# Side-chain changes in a minibinder against a bacterial cupin domain-containing protein

Target sequence: MRDNNSKRAAPAVTAKSLETTYVHLRNNQSAADIEVTPTFWQELGAGKRPELDEGRTLMQFDFTEDWATWERHPAGDEVVVLLSGKADLILEVDGREQRVTLQKPGEFVSVPKGVWHTARTSTPCSMLFVTPGAGTENRPR

Starting binder sequence: SEEEKKELRKKLKRRMSSLLFPAKAAASDPDYNKEDLEFAIESIEEVLEEFKEVGDEDNDQYKVAVEMVKQLKEILAR

Computed backbone of the complex, before any changes:
Amino acid sequence: MRDNNSKRAAPAVTAKSLETTYVHLRNNQSAADIEVTPTFWQELGAGKRPELDEGRTLMQFDFTEDWATWERHPAGDEVVVLLSGKADLILEVDGREQRVTLQKPGEFVSVPKGVWHTARTSTPCSMLFVTPGAGTENRPR
Amino acid sequence: SEEEKKELRKKLKRRMSSLLFPAKAAASDPDYNKEDLEFAIESIEEVLEEFKEVGDEDNDQYKVAVEMVKQLKEILAR
Repeated sequence: MRDNNSKRAAPAVTAKSLETTYVHLRNNQSAADIEVTPTFWQELGAGKRPELDEGRTLMQFDFTEDWATWERHPAGDEVVVLLSGKADLILEVDGREQRVTLQKPGEFVSVPKGVWHTARTSTPCSMLFVTPGAGTENRPR
Repeated sequence: SEEEKKELRKKLKRRMSSLLFPAKAAASDPDYNKEDLEFAIESIEEVLEEFKEVGDEDNDQYKVAVEMVKQLKEILAR
């Protein structure tokens, strides 16, 4: 049986990928890795991860197509950061659409709580999301 | 009962919302995994059938999910 003394030694810090691991940013200022298992999203929807209703979750997604839906997050503000490629974020504010073009890595939009938004991505792009807890709502475009 | 159906509908909308979030990205991922895509379709279709069983097919989320499944199936057929 191997005992590498991990309980007493300083933890090794290693790089991880958002392809397999999300990060939960808790309200108490701590961060925890979330392993993205095949059942993660089903568990979340079934209410089996209630601790994730607070704070925000850091995720990355790639897109090659316009979003077919509008989304909103009643739990809080969402930050959407362009990592590569180009995308337009379209936000519905007071019945009017505002288009925000992201075309340089690091550009972002802070999407206010409850604001309907969608994206148009005519070329491959990668985005980082800092998304508030559960409760995402969807509507057709 | 009517109250039980209302609570079930809320639960179904929550389940569907969590399934639609990653499905959007899977449909657009240039390196998508076919098994993950098939699993996403199967999961969404299960919830769609539950919506039909409670007679709640006239809501935006149901309509979005139907369109998402159609899109994902077209990708698998390529």

The site on the cupin domain-containing protein comprised a helical edge around W41 and L44, strands bearing M59, F61, F63 and E71, and a C-terminal stretch from G133 to P140. The 78-residue binder laid its first helix across this surface, with its second beside the helical edge and its third against the C-terminus.

All structures and binding outcomes were computed, not measured. Each design was made from, and compared with, the best one so far, termed the template.

## K24→N, P30→Q and D60→Y

Under K24→N, P30→Q and D60→Y, predicted affinity fell. Binder K24 had lain against target F63 and W67 and formed a salt bridge with E71, while binder P30 had met target T64, and binder D60 target R139 and P140. The variant could not be placed reliably, but a short, neutral asparagine would have forfeited the salt bridge.

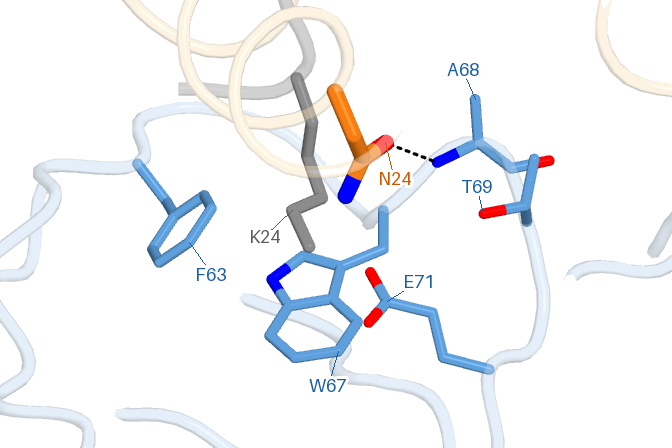
K24→N near target F63, W67 and E71, with the old side chain gray, the new one orange and target residues blue. In every panel, a dashed line is a polar contact in that particular model; the discussion ignores those that don't recur across predictions.

## F21→K, S28→A and Q61→K

Once F21→K, S28→A and Q61→K were introduced, modelled binding became far weaker. Binder F21 had rested on target W41, M59, F61 and E71, while binder S28 and Q61 had hydrogen-bonded to target T64 and N138, respectively. No dependable pose emerged, so uncompensated loss of the ring's packing remained only one possible cause.

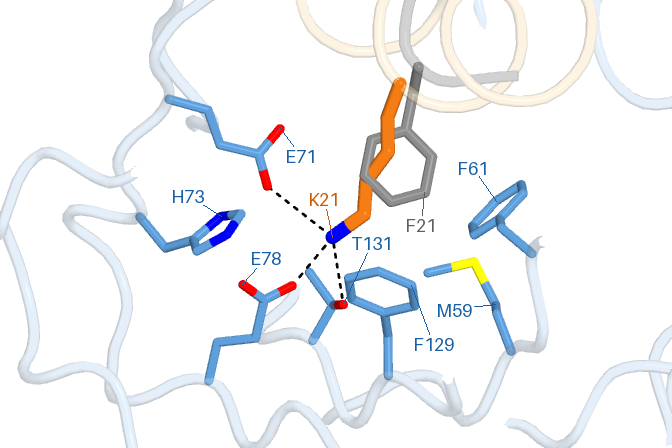
F21→K among target M59, F61 and E71.

## A25→N and V64→W

Together, A25→N and V64→W rendered the binder less adherent in the prediction. Binder A25 had faced target F61 and F63, and binder V64 had nestled among target T69, N138, R139 and P140. Both replacements were larger and may have crowded these surfaces, although their contacts were unresolved.

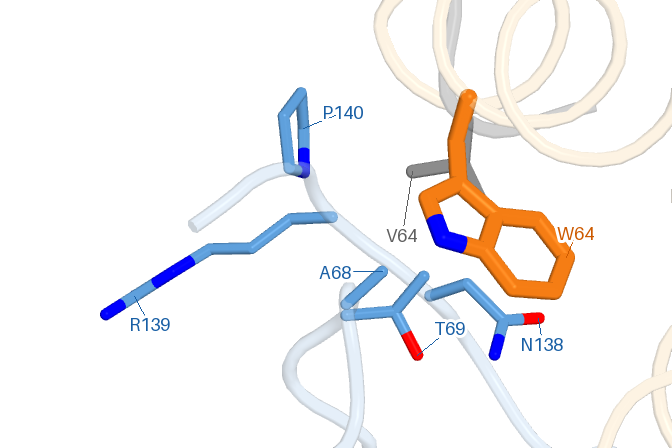
V64→W, overlaid on the template's pose, near target T69, R139 and P140.

## S43→N and V64→D

The computed effect of S43→N and V64→D was to weaken binding greatly. Binder S43 had only grazed target Q42, whereas binder V64 had been well packed against the target's C-terminus. Burying aspartate there would carry a desolvation cost, a plausible explanation that no reliable pose was available to support.

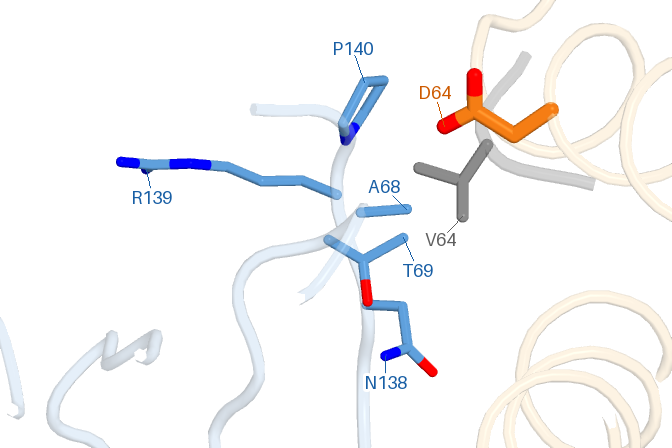
V64→D beside target T69, N138 and P140.

## F21→M and A25→G

The variant with F21→M and A25→G was predicted to bind far better, and it became the template. Binder M21 kept the contact with target M59 but exchanged W41, F61 and E71 for T131 and T136. Binder G25 scarcely reached target F61. Elsewhere, binder L19 gained target W41 and L44, and binder P22 gained target Y22. A flexible methionine and the removal of a methyl group may have let the helix settle more favorably, though neither change was tested alone.

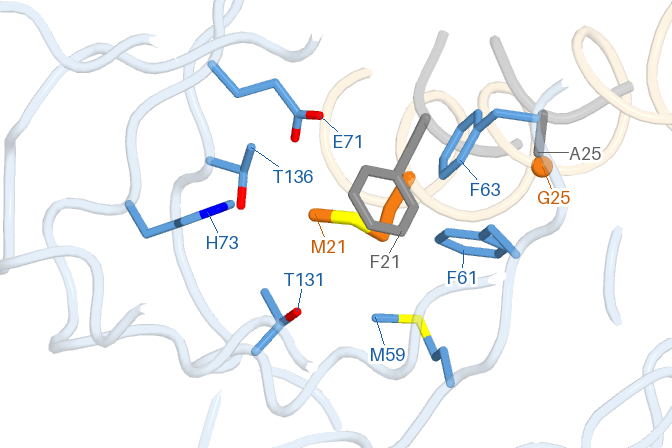
F21→M and A25→G with target M59, F61, T131 and T136.

## S18→V, D36→R and D60→H

Under S18→V, D36→R and D60→H, expected affinity dropped steeply. Binder S18 had brushed target L44, binder D36 had rested on target T37, and binder D60 on target R139 and P140. The new arrangement was uncertain. Valine's poor helix propensity, or the loss of an acid near target R139, may have contributed.

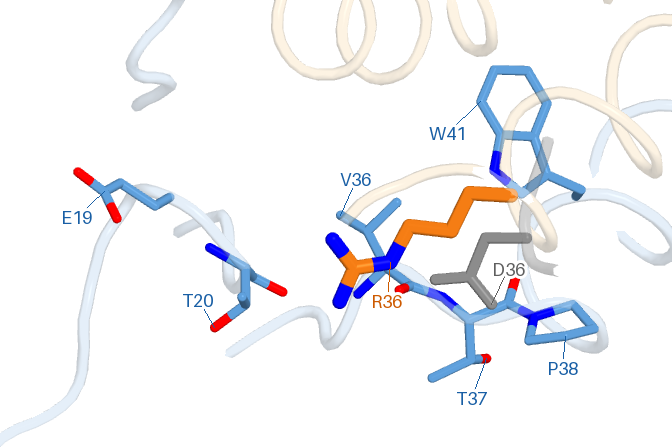
D36→R, overlaid on the template's pose, near target T37, P38 and W41.

## M21→R, P22→L and D36→Q

With M21→R, P22→L and D36→Q in place, predicted binding was about as tight as before, and the template was retained. Binder R21 left target M59 but formed a salt bridge with D53 and a hydrogen bond to the G133 backbone. Binder L22 traded target W41 for L44, T57 and M59, while binder Q36 hydrogen-bonded to target W41 and the V36 backbone. These gains may have been offset as binder K24 and S28 lost their packing against target F63.

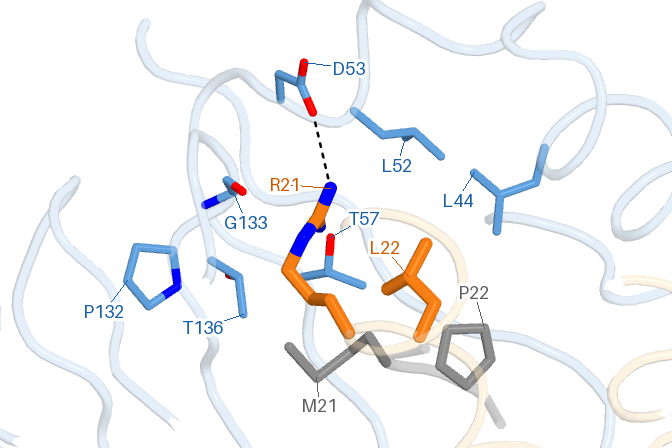
M21→R and P22→L with target L44, D53, T57 and G133.

## S17→K and D36→F

In the model, S17→K and D36→F left the binder with a much poorer hold. Binder S17 had hydrogen-bonded to the backbone of target T136, whereas lysine merely lay against G135 and T136. Binder M21 also lost target T136. Binder F36 added target P38 to the existing T37 contact, so the disturbance around T136 offered one tentative explanation.

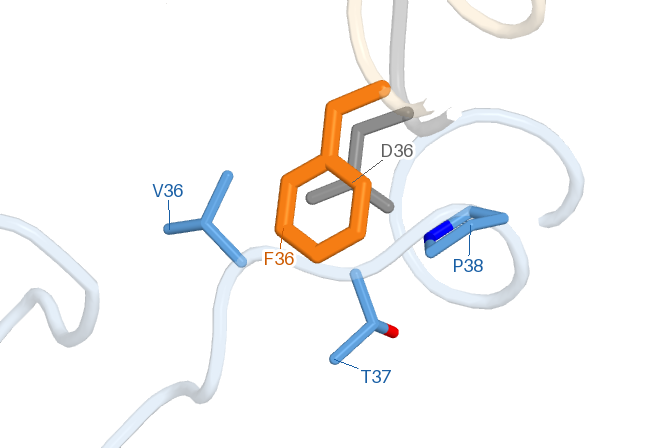
D36→F beside target V36, T37 and P38.

## R15→V, L20→K and P22→I

What R15→V, L20→K and P22→I did to predicted binding was weaken it severely. Binder R15 had hydrogen-bonded to the backbone of target G45 and lain along A46 and G47. Binder L20 had skimmed target N138, and binder P22 had met target Y22 and W41. A valine side chain could not supply arginine's hydrogen bond, but without a trustworthy pose the cause stayed open.

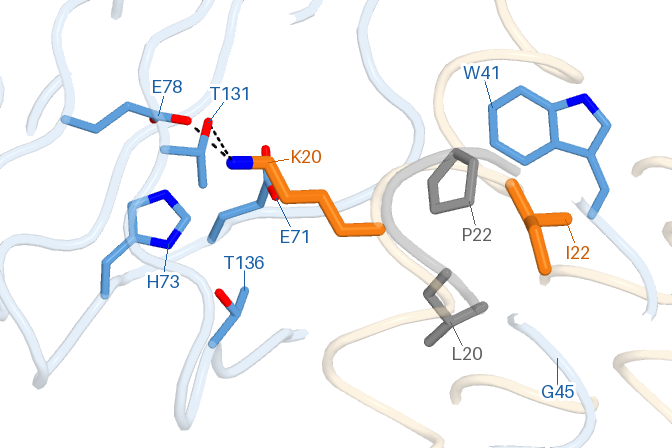
L20→K and P22→I with target W41, E71 and T136.

## S18→F, G25→A and Q71→L

The design carrying S18→F, G25→A and Q71→L was computed to bind far worse. Binder F18 spread over target L44, L52 and G133, binder A25 pressed on target F61, and binder L71 lost a marginal contact with target A68. Meanwhile, binder M21 shifted from target T131 and T136 to F61, and binder A23 lost target W41. The added bulk may have unseated the first helix.

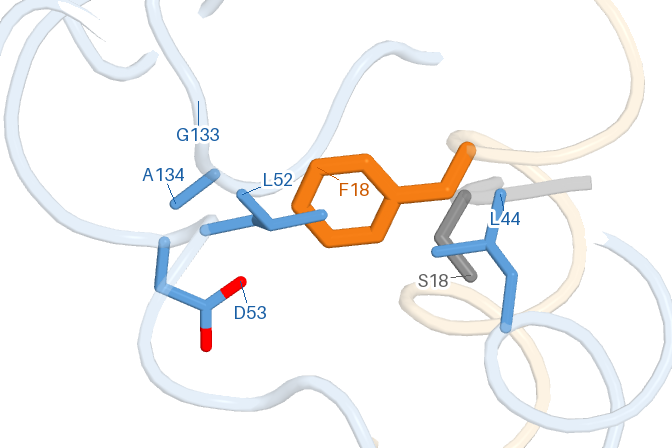
S18→F near target L44, L52 and G133.

## S17→G, P22→F and A40→M

Under S17→G, P22→F and A40→M, predicted affinity rose, and all three changes entered the template. Where proline had touched only target Y22 and W41, binder F22 also reached target F40, L44, L52, T57 and M59. Filling this largely hydrophobic pocket, and removing a proline from a helix, probably helped, although the change was not isolated. Binder M40 stayed on target W41. Binder G17 gave up serine's hydrogen bond, while binder Q61 gained bonds to target T136 and N138.

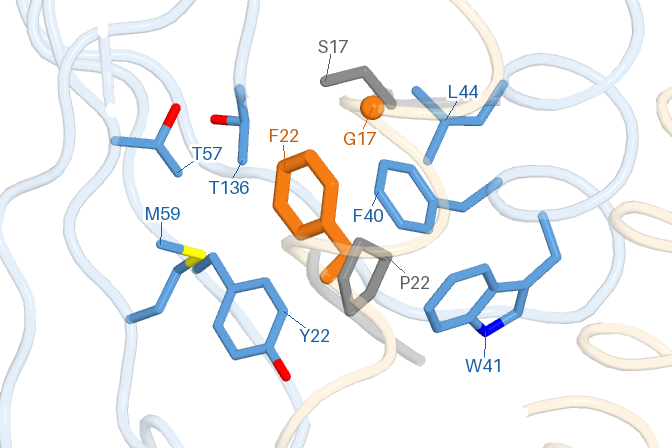
P22→F and S17→G with target Y22, F40, W41, M59 and T136.

## R15→Y, F22→P and V64→D

Once R15→Y, F22→P and V64→D were introduced, the modelled association became far weaker. The changes removed the arginine bonded to target G45, the ring in the pocket beside target W41, and the valine against target P140. No pose was credible, and any of these losses could have mattered.

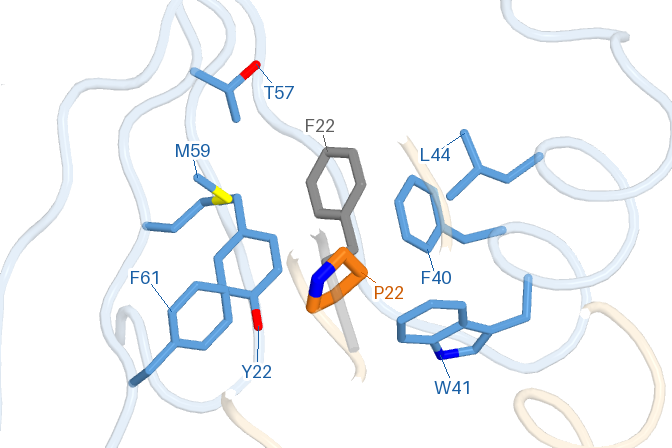
F22→P, overlaid on the template's pose, among target Y22, F40 and W41.

## M21→F and F22→P

The reversions M21→F and F22→P rendered the predicted complex much less favorable. Binder F21 kept target M59 but met F61, E71 and F129 in place of T131 and T136. Binder P22 reached only target W41 and F61, and binder K24 lost target F61. A ring at binder position 21 apparently could not substitute for one at 22, since neighboring helical residues point in different directions.

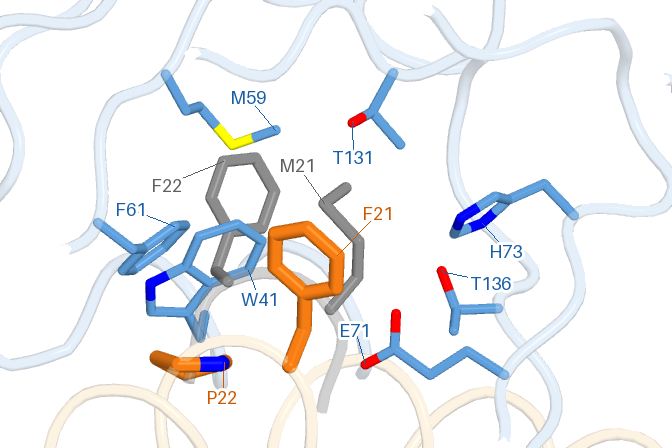
M21→F and F22→P with target W41, M59, F61 and E71.

## R15→L, G25→E and V64→N

The effect of R15→L, G25→E and V64→N was a large loss of computed affinity. Binder L15 touched target L44 and G47 but lacked the hydrogen bond to G45. Binder E25 bonded to the backbone of target D62, yet brought like charges together. Binder N64 kept only target P140 of valine's partners. Each change thus carried a plausible cost.

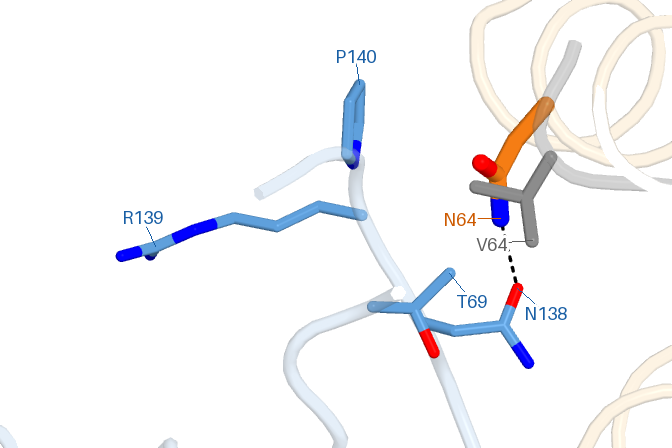
V64→N near target T69, N138, R139 and P140.

## S18→L, D29→N and P30→E

The variant with S18→L, D29→N and P30→E was predicted to bind better and was adopted as the template. Binder D29 had sat near the like charge of target D62, whereas asparagine lay against that residue and hydrogen-bonded to its backbone, plausibly relieving repulsion. Binder L18 met target G133 instead of L44. The backbone of binder E30 bonded to target T64, which proline had hardly reached. Although the glutamate approached the negative charge of target E65, that residue gained a salt bridge with binder R78.

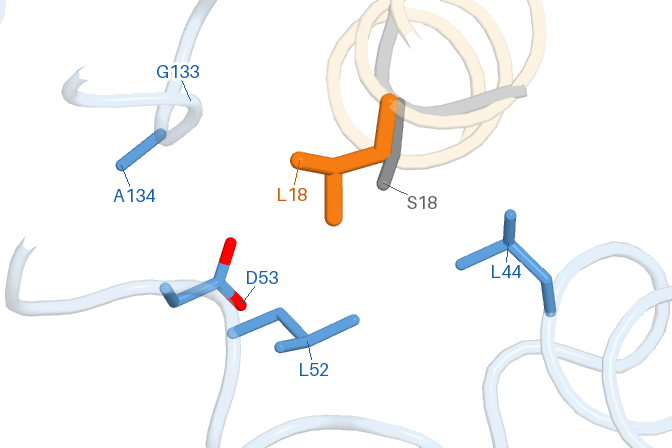
S18→L near target L44, L52 and G133.

## L18→F, M21→R and F39→R

Under L18→F, M21→R and F39→R, modelled affinity declined sharply. Binder F18 added target L44, L52 and A134, while binder R21 lost target H73 but hydrogen-bonded to T136 and the backbones of P132 and G133. Binder R39 kept target P38 but lost W41, and binder Q61 lost a bond to target N138. The new contacts may not have repaid these losses.

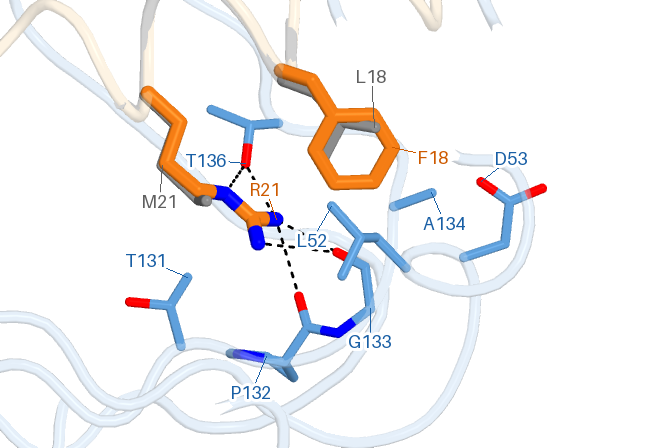
M21→R and L18→F with target L52, P132, G133 and T136.

## L18→A, F22→P and Q61→E

After L18→A, F22→P and Q61→E were introduced, expected binding became much weaker. Binder A18 touched target L44 instead of G133, and binder E61 retained its bonds to target N138 but not T136. Binder P22 again reached only target W41 and F61, while binder L19 and A23 both lost target W41. The vacated pocket was the likeliest cause, as every design restoring this proline fared far worse.

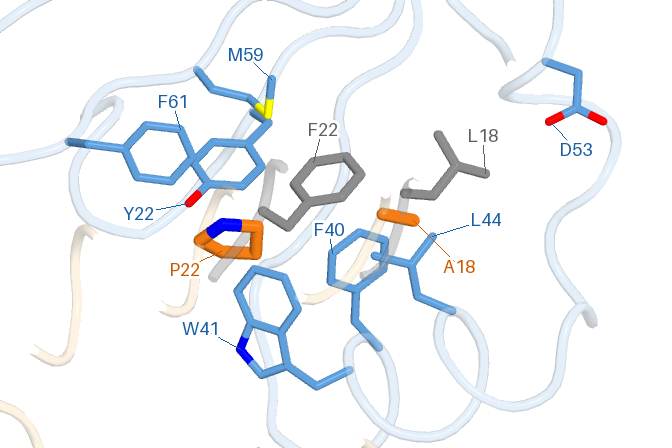
F22→P and L18→A with target Y22, W41, L44 and F61.

## The resulting binder and the target's preferences

The best design arose when S18→L, D29→N and P30→E joined the earlier F21→M, A25→G, S17→G, P22→F and A40→M. It had a confidently modelled interface and was predicted to bind far better than the starting binder.

Final sequence: SEEEKKELRKKLKRRMGLLLMFAKGAASNEDYNKEDLEFMIESIEEVLEEFKEVGDEDNDQYKVAVEMVKQLKEILAR

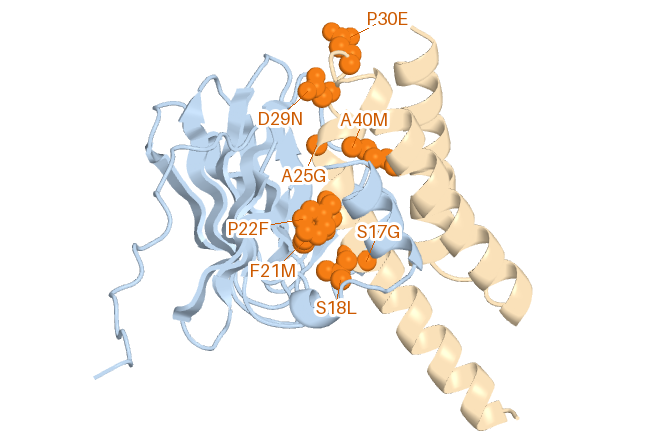
The whole final complex, with the target pale blue, the binder pale orange and side chains differing from the start as orange spheres.

Because changes always came in groups, individual preferences remained inferences. On the binder's first helix, the predictions favored phenylalanine at 22, filling the pocket lined by target Y22, F40, W41, L44, L52 and M59. Around it, they favored flexible methionine at 21, leucine at 18 and glycine at 17 and 25. Polar anchors flanked this core, with binder R15 at the backbone of target G45, binder K24 at target E71, and neutral binder N29 at target D62. Binder F39 and M40 covered target W41, while binder D60, Q61 and the compact, nonpolar V64 held the target's C-terminus.

The predictions disfavored designs that restored proline at binder position 22, placed phenylalanine at 18 or 21, enlarged residue 25, replaced R15, K24 or D60, or made residue 64 polar or very bulky. Additional contacts alone were not enough, particularly when existing ones were lost in exchange.